The target is an IPExxxVDY family protein from Arachidicoccus. Its modelled binding site brings together a helix near the N-terminus, a stretch of strand and the C-terminal tail, forming a hydrophobic patch bordered by charged residues.

Target sequence: MKQGKSFLLDISDSYEAFFEDAILIGIVTSHKSYKFCLRLNKMLSFNFRLNTEIEIILRKKNRSYHFPVYQSDVRHSFIKHYLYDNRNDGEVLLPEFKNIDFVWLIKGAPSYDIQLNEMLQIINSMDGIQLATEIEHANLPNKQNLIF

Starting design, a helical minibinder of 88 residues: MTEREKRIAELKGNIPSLRQAMGLVKAGDQAGAKEKLAPFAGVGPRYLQEHLARFQAAEDPKAFKKMAKEYILRMIANAQREIADLEN

Predicted starting complex, target first:
């Protein structure tokens, strides 16, 4: 038997496990990643900073495309916030959403009390933000690109 | 053997162990899975080493199973990604 994706079915449930406690947000903005992170840190008390240990790489036509990830942690919680740059030199991390500049993953966000709507209202009111909206992840063909 | 080739062989050698650990997790053999995964404590990126430490200490079987499945997938995905990078 070939060692392809079908033979890894025992771990394909793990895509669902990775996103089971996750909320996904799409951001459309004129801000570069550094400026957007600074705004989030100031206005919403995050501590986003580049996580240089995370290596999101897509390979096409013998070239590597790198997508930086910024991380903010929540004190006394397992909740972690990851902000992915969705574009690198013409390539898109989630091709389903070509016009999204950042993908924001909230990991460890159980079904209980995140005031997501209030957070999104604040972000949508910020200068330079055109859209901040929750994304349904259940039906994204390329969501494995977000797994690290 | 070059350093590149040694790294590829190491990564490829880890994958069967991780697959065996997944089988133990799915079978509900928590103790066996813990033992099979213990050698990975210093392996891989630090965020995955921290993930391993968390579920190795978990006492709830459902929490262990969920976290271990995720860990094993992420370790395999990371290994495959690095192999692909190194084989270029």
């Amino acid at each position: 038997m070939k060692q392809g994706k079908s033979f890894l079915l025992d771990i394909s449930d793990s895509y669902e496990a990775f996103f089971e406690d996750a909320i996904l947000i799409g951001i459309v903005t004129s801000h570069k990643s550094y400026k957007f992170c600074l705004r989030l840190n100031k206005m919403l008390s995050f501590n986003f900073r580049l996580n240089t240990e995370i290596e999101i790489i897509l390979r096409k036509k013998n070239r590597s495309y790198h997508f930086p990830v910024y991380q903010s942690d929540v004190r006394h919680s397992f909740i972690k916030h990851y902000l992915y740059d969705n574009r690198n030199d013409g390539e898109v991390l989630l091709p389903e959403f070509k016009n999204i500049d950042f993908v924001w993953l909230i990991k460890g966000a159980p079904s209980y009390d995140i005031q997501l709507n209030e957070m999104l209202q604040i972000i949508n009111s910020m200068d330079g933000i055109q859209l901040a909206t929750e994304i349904e992840h259940a039906n994204l063909p390329n969501k494995q690109n977000l797994i690290f | 053997m070059t350093e590149r080739e040694k790294r590829i062989a190491e990564l490829k050698g880890n994958i069967p162990s991780l697959r065996q650990a997944m089988g133990l997790v799915k079978a509900g053999d928590q103790a066996g899975a813990k033992e099979k995964l213990a050698p990975f404590a210093g392996v891989g990126p630090r965020y995955l080493q921290e993930h391993l430490a968390r579920f190795q200490a978990a006492e709830d079987p459902k929490a262990f199973k969920k976290m271990a499945k995720e860990y094993i997938l992420r370790m395999i995905a990371n290994a495959q990604r690095e192999i692909a990078d190194l084989e270029n």

Every structure and binding effect described here is predicted by computation, not measured. Each variant is built from and compared with the reference, the best design up to that point. Target residues are identified as such; all others belong to the binder.

## Variant 1

What does Arg74→Val do in helix 4?

Result: It ranks far worse than the starting design, which remains the reference. Arg74 lies against target Phe18 and Phe148 and hydrogen-bonds to the latter's backbone. A valine side chain cannot make that bond, which may matter, but the variant yields no reliable pose to inspect.

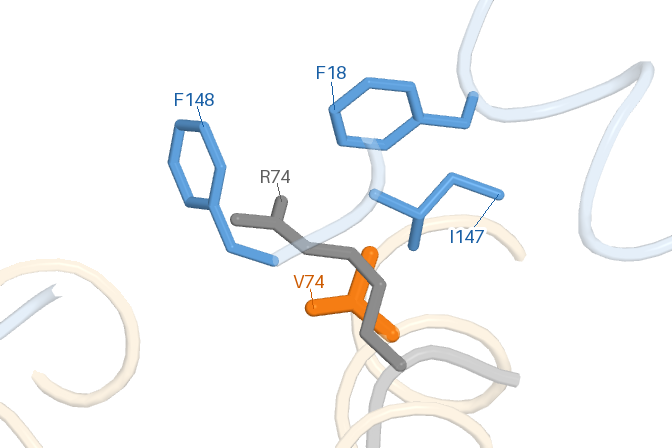
Arg74→Val near target Phe18, Ile147 and Phe148, with the old side chain gray, the new one orange and target residues blue. Here and below, any dashes link polar atoms that lie close in one sampled model; only those that persist from model to model count as bonds in the text.

## Variant 2

How does Lys69→Glu/Leu73→Val, also in helix 4, fare?

Result: The pair ranks far better and becomes the reference. Position 69 trades a glancing contact with target Asp13 for one with target Ala17, while Val73 keeps leucine's partners, target Ser14, Tyr15 and Ile147. Glu70, Ala77 and Asn78 gain contacts with target Ala17, Ile147 and Phe148 respectively, and Arg54 leaves target Phe78. Helix 4 may sit more snugly, though neither substitution can be credited alone.

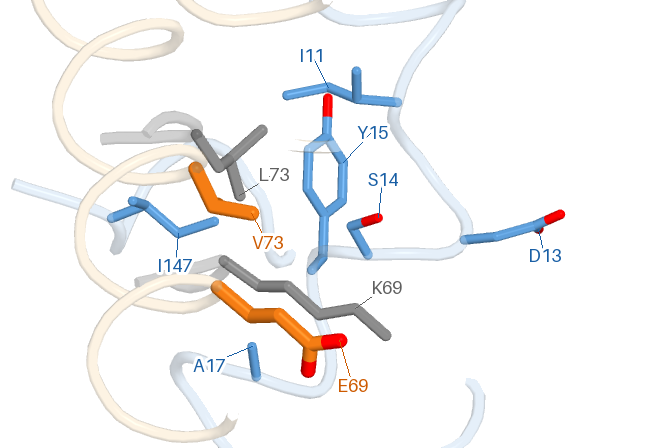
Lys69→Glu/Leu73→Val with target Asp13, Ser14, Tyr15, Ala17 and Ile147.

## Variant 3

What follows from Ala84→Ser, late in helix 4?

Result: By the score, it is far inferior. Ala84 only grazes target Arg59, and the serine variant cannot be placed with confidence. Serine favors helices less than alanine does, but the contacts do not explain so large a drop.

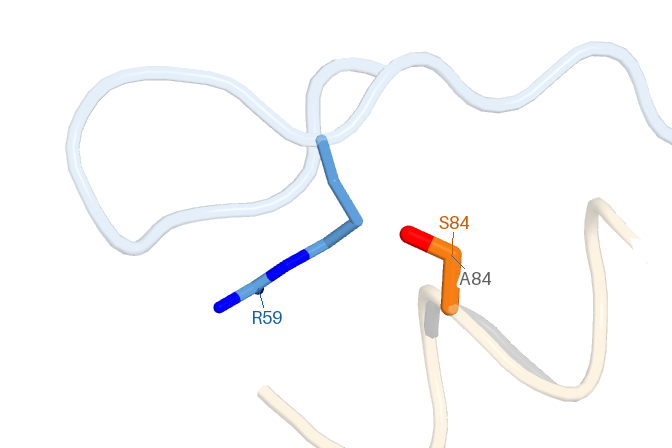
Ala84→Ser, overlaid on the reference pose, beside target Arg59.

## Variant 4

Does Gln80→Arg in helix 4 change the ranking?

Result: The ranking is about the same, so the reference stays. Glutamine brushes target Phe7 and Leu8, whereas arginine hydrogen-bonds to target Tyr15. Meanwhile Glu70 loses contact with target Ala17, possibly offsetting the new bond.

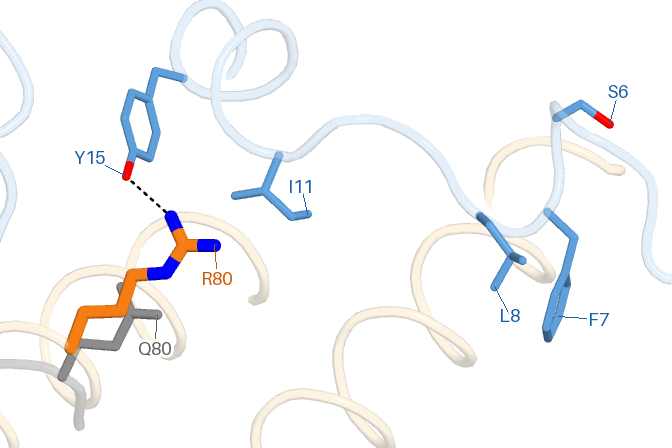
Gln80→Arg among target Phe7, Leu8, Ile11 and Tyr15.

## Variant 5

What happens with Ile15→Leu/Ile76→Leu, in helices 1 and 4?

Result: The pair ranks roughly level and is not kept. Ile15 rests on target Phe7 and Ile76 on target Ile11; neither leucine holds a lasting contact, and Arg81 slips off target Ile56. These contacts appear dispensable here.

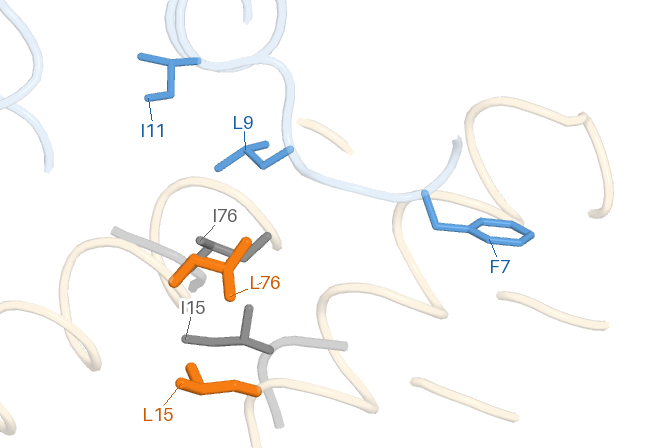
Ile15→Leu/Ile76→Leu with target Phe7, Leu9 and Ile11.

## Variant 6

How does the charge reversal Arg74→Glu compare?

Result: It ranks worse. Arginine's contacts with target Phe18 and Phe148 give way to a different pose, in which Glu74 hydrogen-bonds to target Asn99. Glutamate cannot donate a hydrogen bond to a backbone oxygen, so it probably suits the original site poorly.

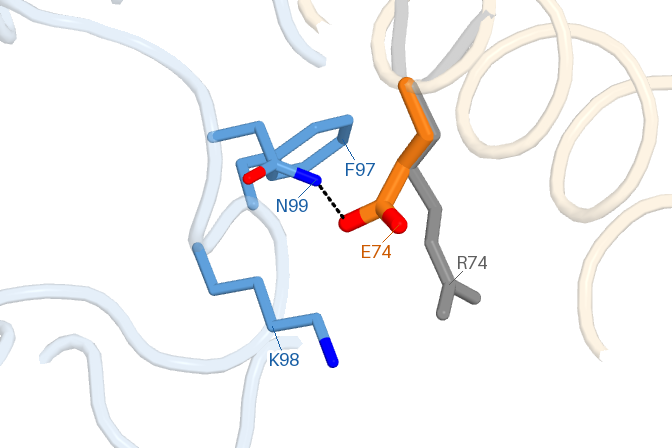
Arg74→Glu near target Phe97, Lys98 and Asn99, with the reference overlaid on the variant's pose.

## Variant 7

What is the effect of Arg19→Glu in helix 1?

Result: This variant is superior by the score and becomes the reference. Arg19 leans on target Phe7, while glutamate only skims target Phe7 and Leu9. Elsewhere, Arg54 regains target Phe78. These contacts offer no clear reason for the gain.

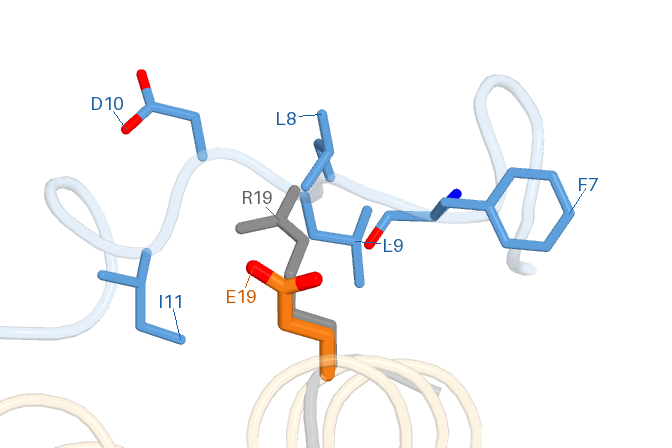
Arg19→Glu alongside target Phe7, Leu8, Leu9 and Asp10.

## Variant 8

Where does Met22→Arg in helix 1 rank?

Result: It ranks far worse. Methionine's hydrophobic contact with target Ile11 is replaced by contact and a hydrogen bond with target Ser14. Lys66 gains a salt bridge to target Asp21, but Asn78 loses target Phe148. The new polar interactions seem a poor exchange for nonpolar packing.

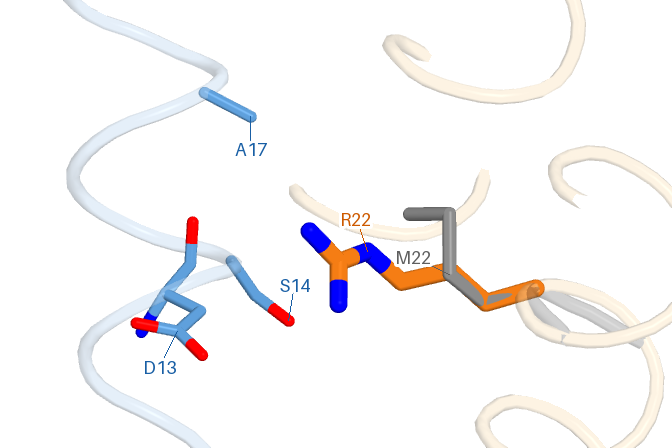
Met22→Arg near target Asp13, Ser14 and Ala17, with the reference overlaid on the variant's pose.

## Variant 9

What does Arg74→Val do in the current reference?

Result: The score places it below the reference. Valine still meets target Phe18 and Phe148 but lacks arginine's backbone hydrogen bond. Lys66 gains a salt bridge to target Asp21 and Arg81 a bond to the backbone of target Gln144, while Arg54 and Ile76 lose target Phe78 and Ile11. Together with variants 1 and 6, this suggests that arginine's hydrogen bond matters beyond its packing.

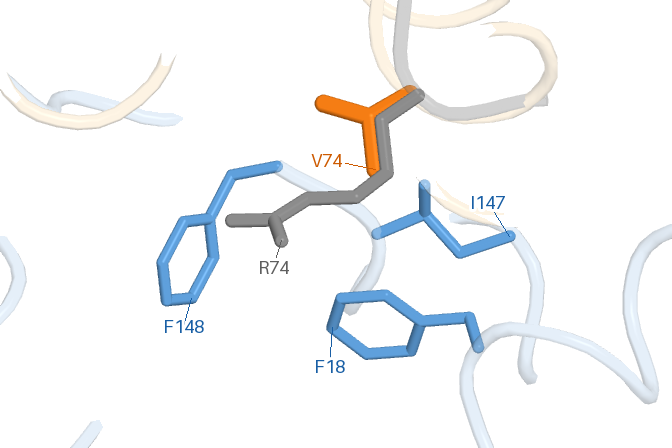
Arg74→Val against target Phe18, Ile147 and Phe148.

## Variant 10

How does Glu70→Ile in helix 4 fare?

Result: It is far inferior by the score, with no dependable pose. Glu70 rests against target Ala17 and Phe18 and forms a salt bridge with target Lys107. Isoleucine removes a like charge near target Asp21, but losing the bridge probably outweighs that relief.

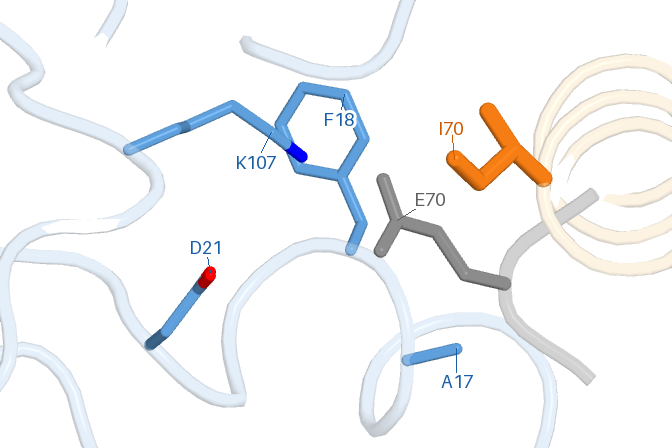
Glu70→Ile with target Ala17, Phe18, Asp21 and Lys107.

## Variant 11

What comes of Arg54→Leu in helix 3?

Result: The ranking hardly moves, and the reference stands. Arginine touches target Phe78, whereas leucine has no consistent partner, suggesting that this contact contributes little.

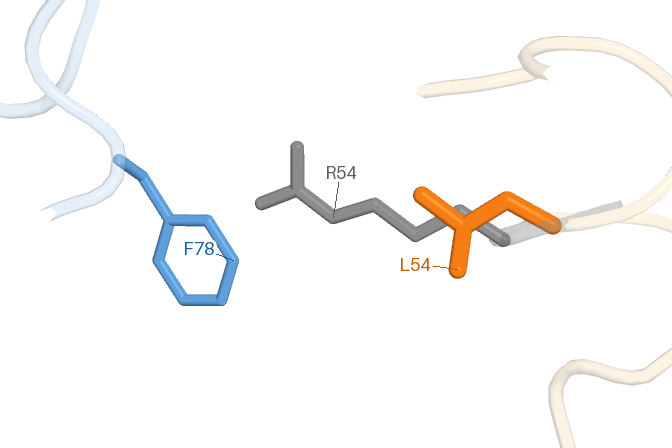
Arg54→Leu near target Phe78.

## Variant 12

Does Ala27→Ser in helix 1 make a difference?

Result: It ranks about the same and is not carried forward. Neither side chain stays in contact with the target, so the added hydroxyl presumably has little to act on.

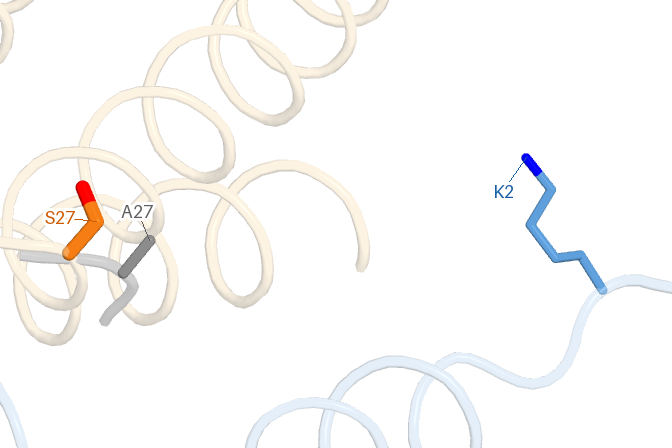
Ala27→Ser with target Lys2.

## Variant 13

How does the beta-branched option Arg54→Ile compare?

Result: By the score it is essentially tied, so arginine stays. Like leucine, isoleucine gives up the contact with target Phe78 at no evident cost.

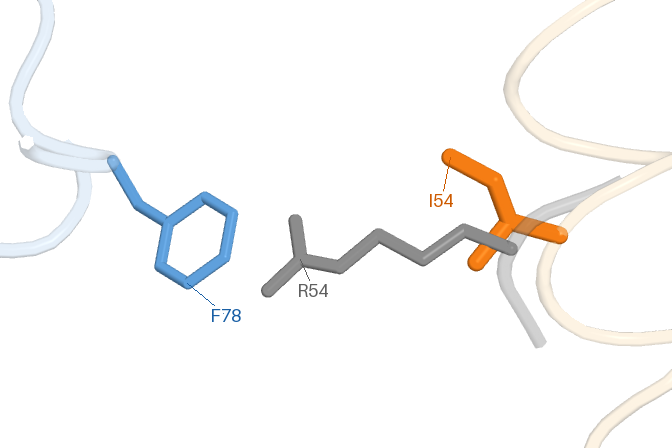
Arg54→Ile near target Phe78.

## Variant 14

What happens when Gly23→Phe adds a ring to helix 1?

Result: The variant ranks on a par with the reference and is not adopted. Glycine just reaches target Leu9, but phenylalanine finds no stable contact, and Arg54 loses target Phe78. The extra bulk apparently adds no useful packing.

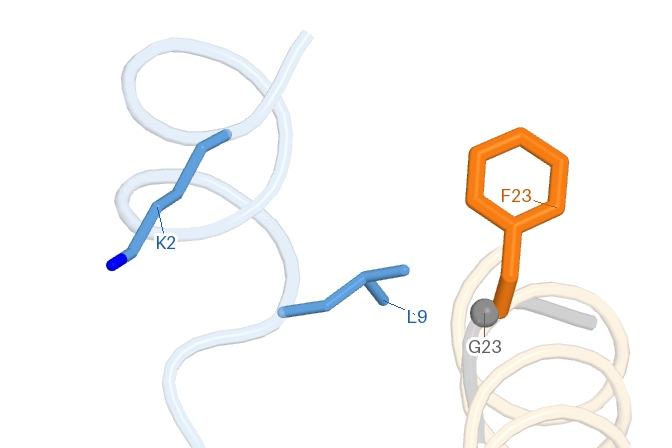
Gly23→Phe with target Lys2 and Leu9.

## Variant 15

Where does the aromatic option Arg54→Trp rank?

Result: It ranks worse. Tryptophan retains the contact with target Phe78, Arg74 gains target Ile147, and Arg81 bonds to the backbone of target Gln144. The contacts leave the decline unexplained, though so large a ring may be awkward to accommodate.

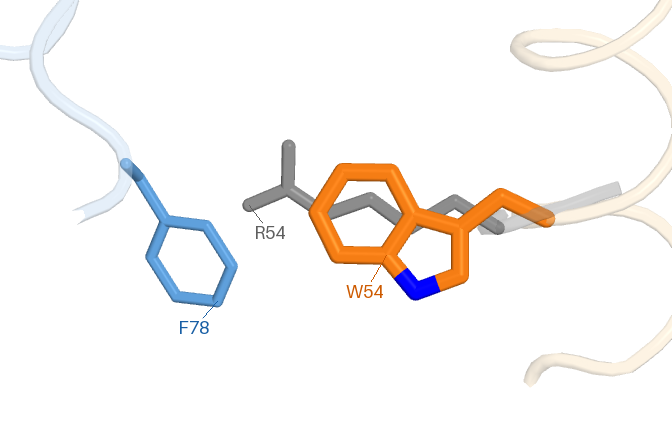
Arg54→Trp beside target Phe78.

## Variant 16

What does Asn88→His do at the binder's C-terminus?

Result: The score is little changed, and the reference holds. A backbone hydrogen bond with target Arg59 gives way to packing against that residue, while Arg54 and Ile76 lose target Phe78 and Ile11. This terminal loop seems to tolerate either arrangement.

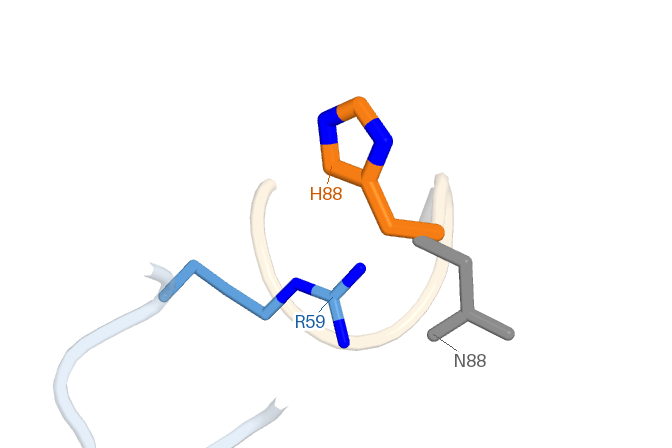
Asn88→His beside target Arg59.

## Variant 17

How does Arg54→Met/Glu70→Trp, spanning helices 3 and 4, fare?

Result: The pair ranks far worse and has no trustworthy pose. In the reference, Arg54 meets target Phe78 and Glu70 pairs with target Lys107, a salt bridge tryptophan cannot form. Variant 10 makes position 70 the likelier cause, but these particular substitutions are not tested separately.

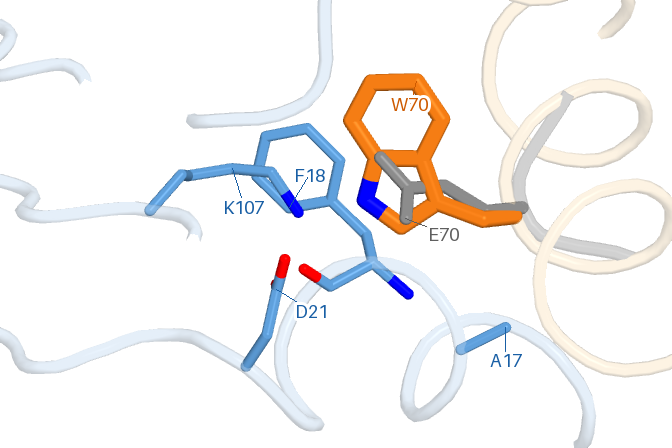
Glu70→Trp, overlaid on the reference pose, with target Ala17, Phe18, Asp21 and Lys107.

## Variant 18

What is the effect of Arg81→Ile in helix 4?

Result: The variant is far inferior by the score, and its placement is uncertain. Arg81 stretches along target Ile56 and Ile57 and hydrogen-bonds to the backbone of target Ile147. Isoleucine matches these neighbors in hydrophobicity, but its shorter reach and lack of a side-chain donor probably count against it.

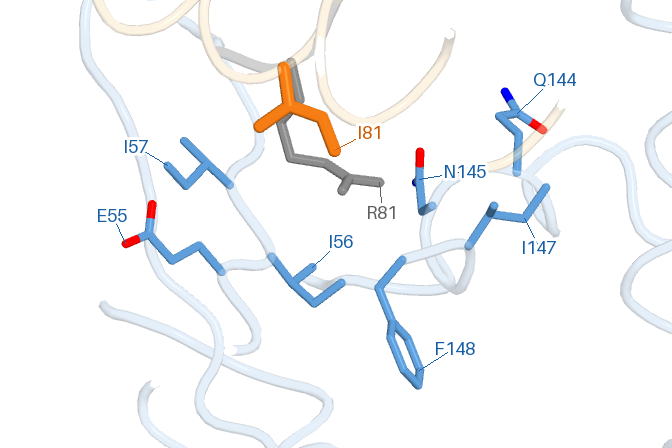
Arg81→Ile, overlaid on the reference pose, with target Ile56, Ile57, Gln144 and Ile147.

## Variant 19

What follows from Ala77→Val in helix 4?

Result: It ranks far better and becomes the reference. Alanine contacts target Ile147, and valine reaches target Tyr15 as well. Arg81 gains a bond to the backbone of target Gln144, while Arg54 loses target Phe78. The added methyl groups plausibly fill spare room in the hydrophobic patch.

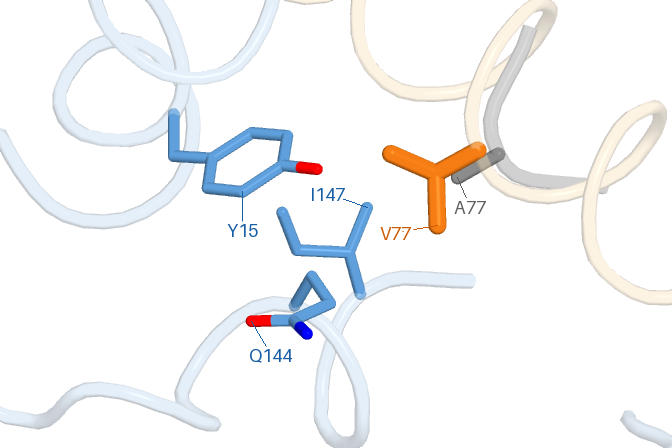
Ala77→Val with target Tyr15, Gln144 and Ile147.

## The overall best design

Variant 19 is the best of the series. It carries Arg19→Glu/Lys69→Glu/Leu73→Val/Ala77→Val, ranks far better than the start and has a confidently predicted interface.

Final sequence: MTEREKRIAELKGNIPSLEQAMGLVKAGDQAGAKEKLAPFAGVGPRYLQEHLARFQAAEDPKAFKKMAEEYIVRMIVNAQREIADLEN

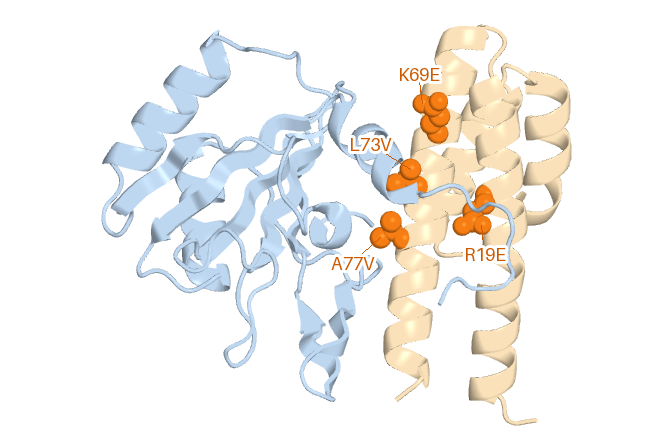
The whole final complex, with the target pale blue, the binder pale orange and side chains that differ from the start as orange spheres.

## What this target wants from a binder

The predictions favor an interface carried by helix 4, with compact hydrophobic side chains at its center. Val73 and Val77 both sit against target Tyr15 and Ile147. The evidence is direct for Val77, whereas Val73 is tested only together with Glu69.

Around that center, they favor long charged side chains that both pack and make polar bonds. Glu70 lies on target Phe18 and pairs with target Lys107. Arg74 covers target Phe18 and Phe148 and bonds to the latter's backbone. Arg81 runs along target Ile56, Ile57 and Leu58 and bonds to the backbones of target Gln144 and Ile147. In helix 1, nonpolar Met22 ranks far above arginine, and Glu19 is preferred to arginine for unclear reasons.

The substitutions tried at binder positions 15, 23, 27, 76, 80 and 88 make little difference, as do leucine and isoleucine at 54. The predictions argue against tryptophan at 54, serine at 84 and glutamate at 74. Above all, they disfavor trading Glu70, Arg74 or Arg81 for hydrophobic residues, however nonpolar the neighboring target surface looks.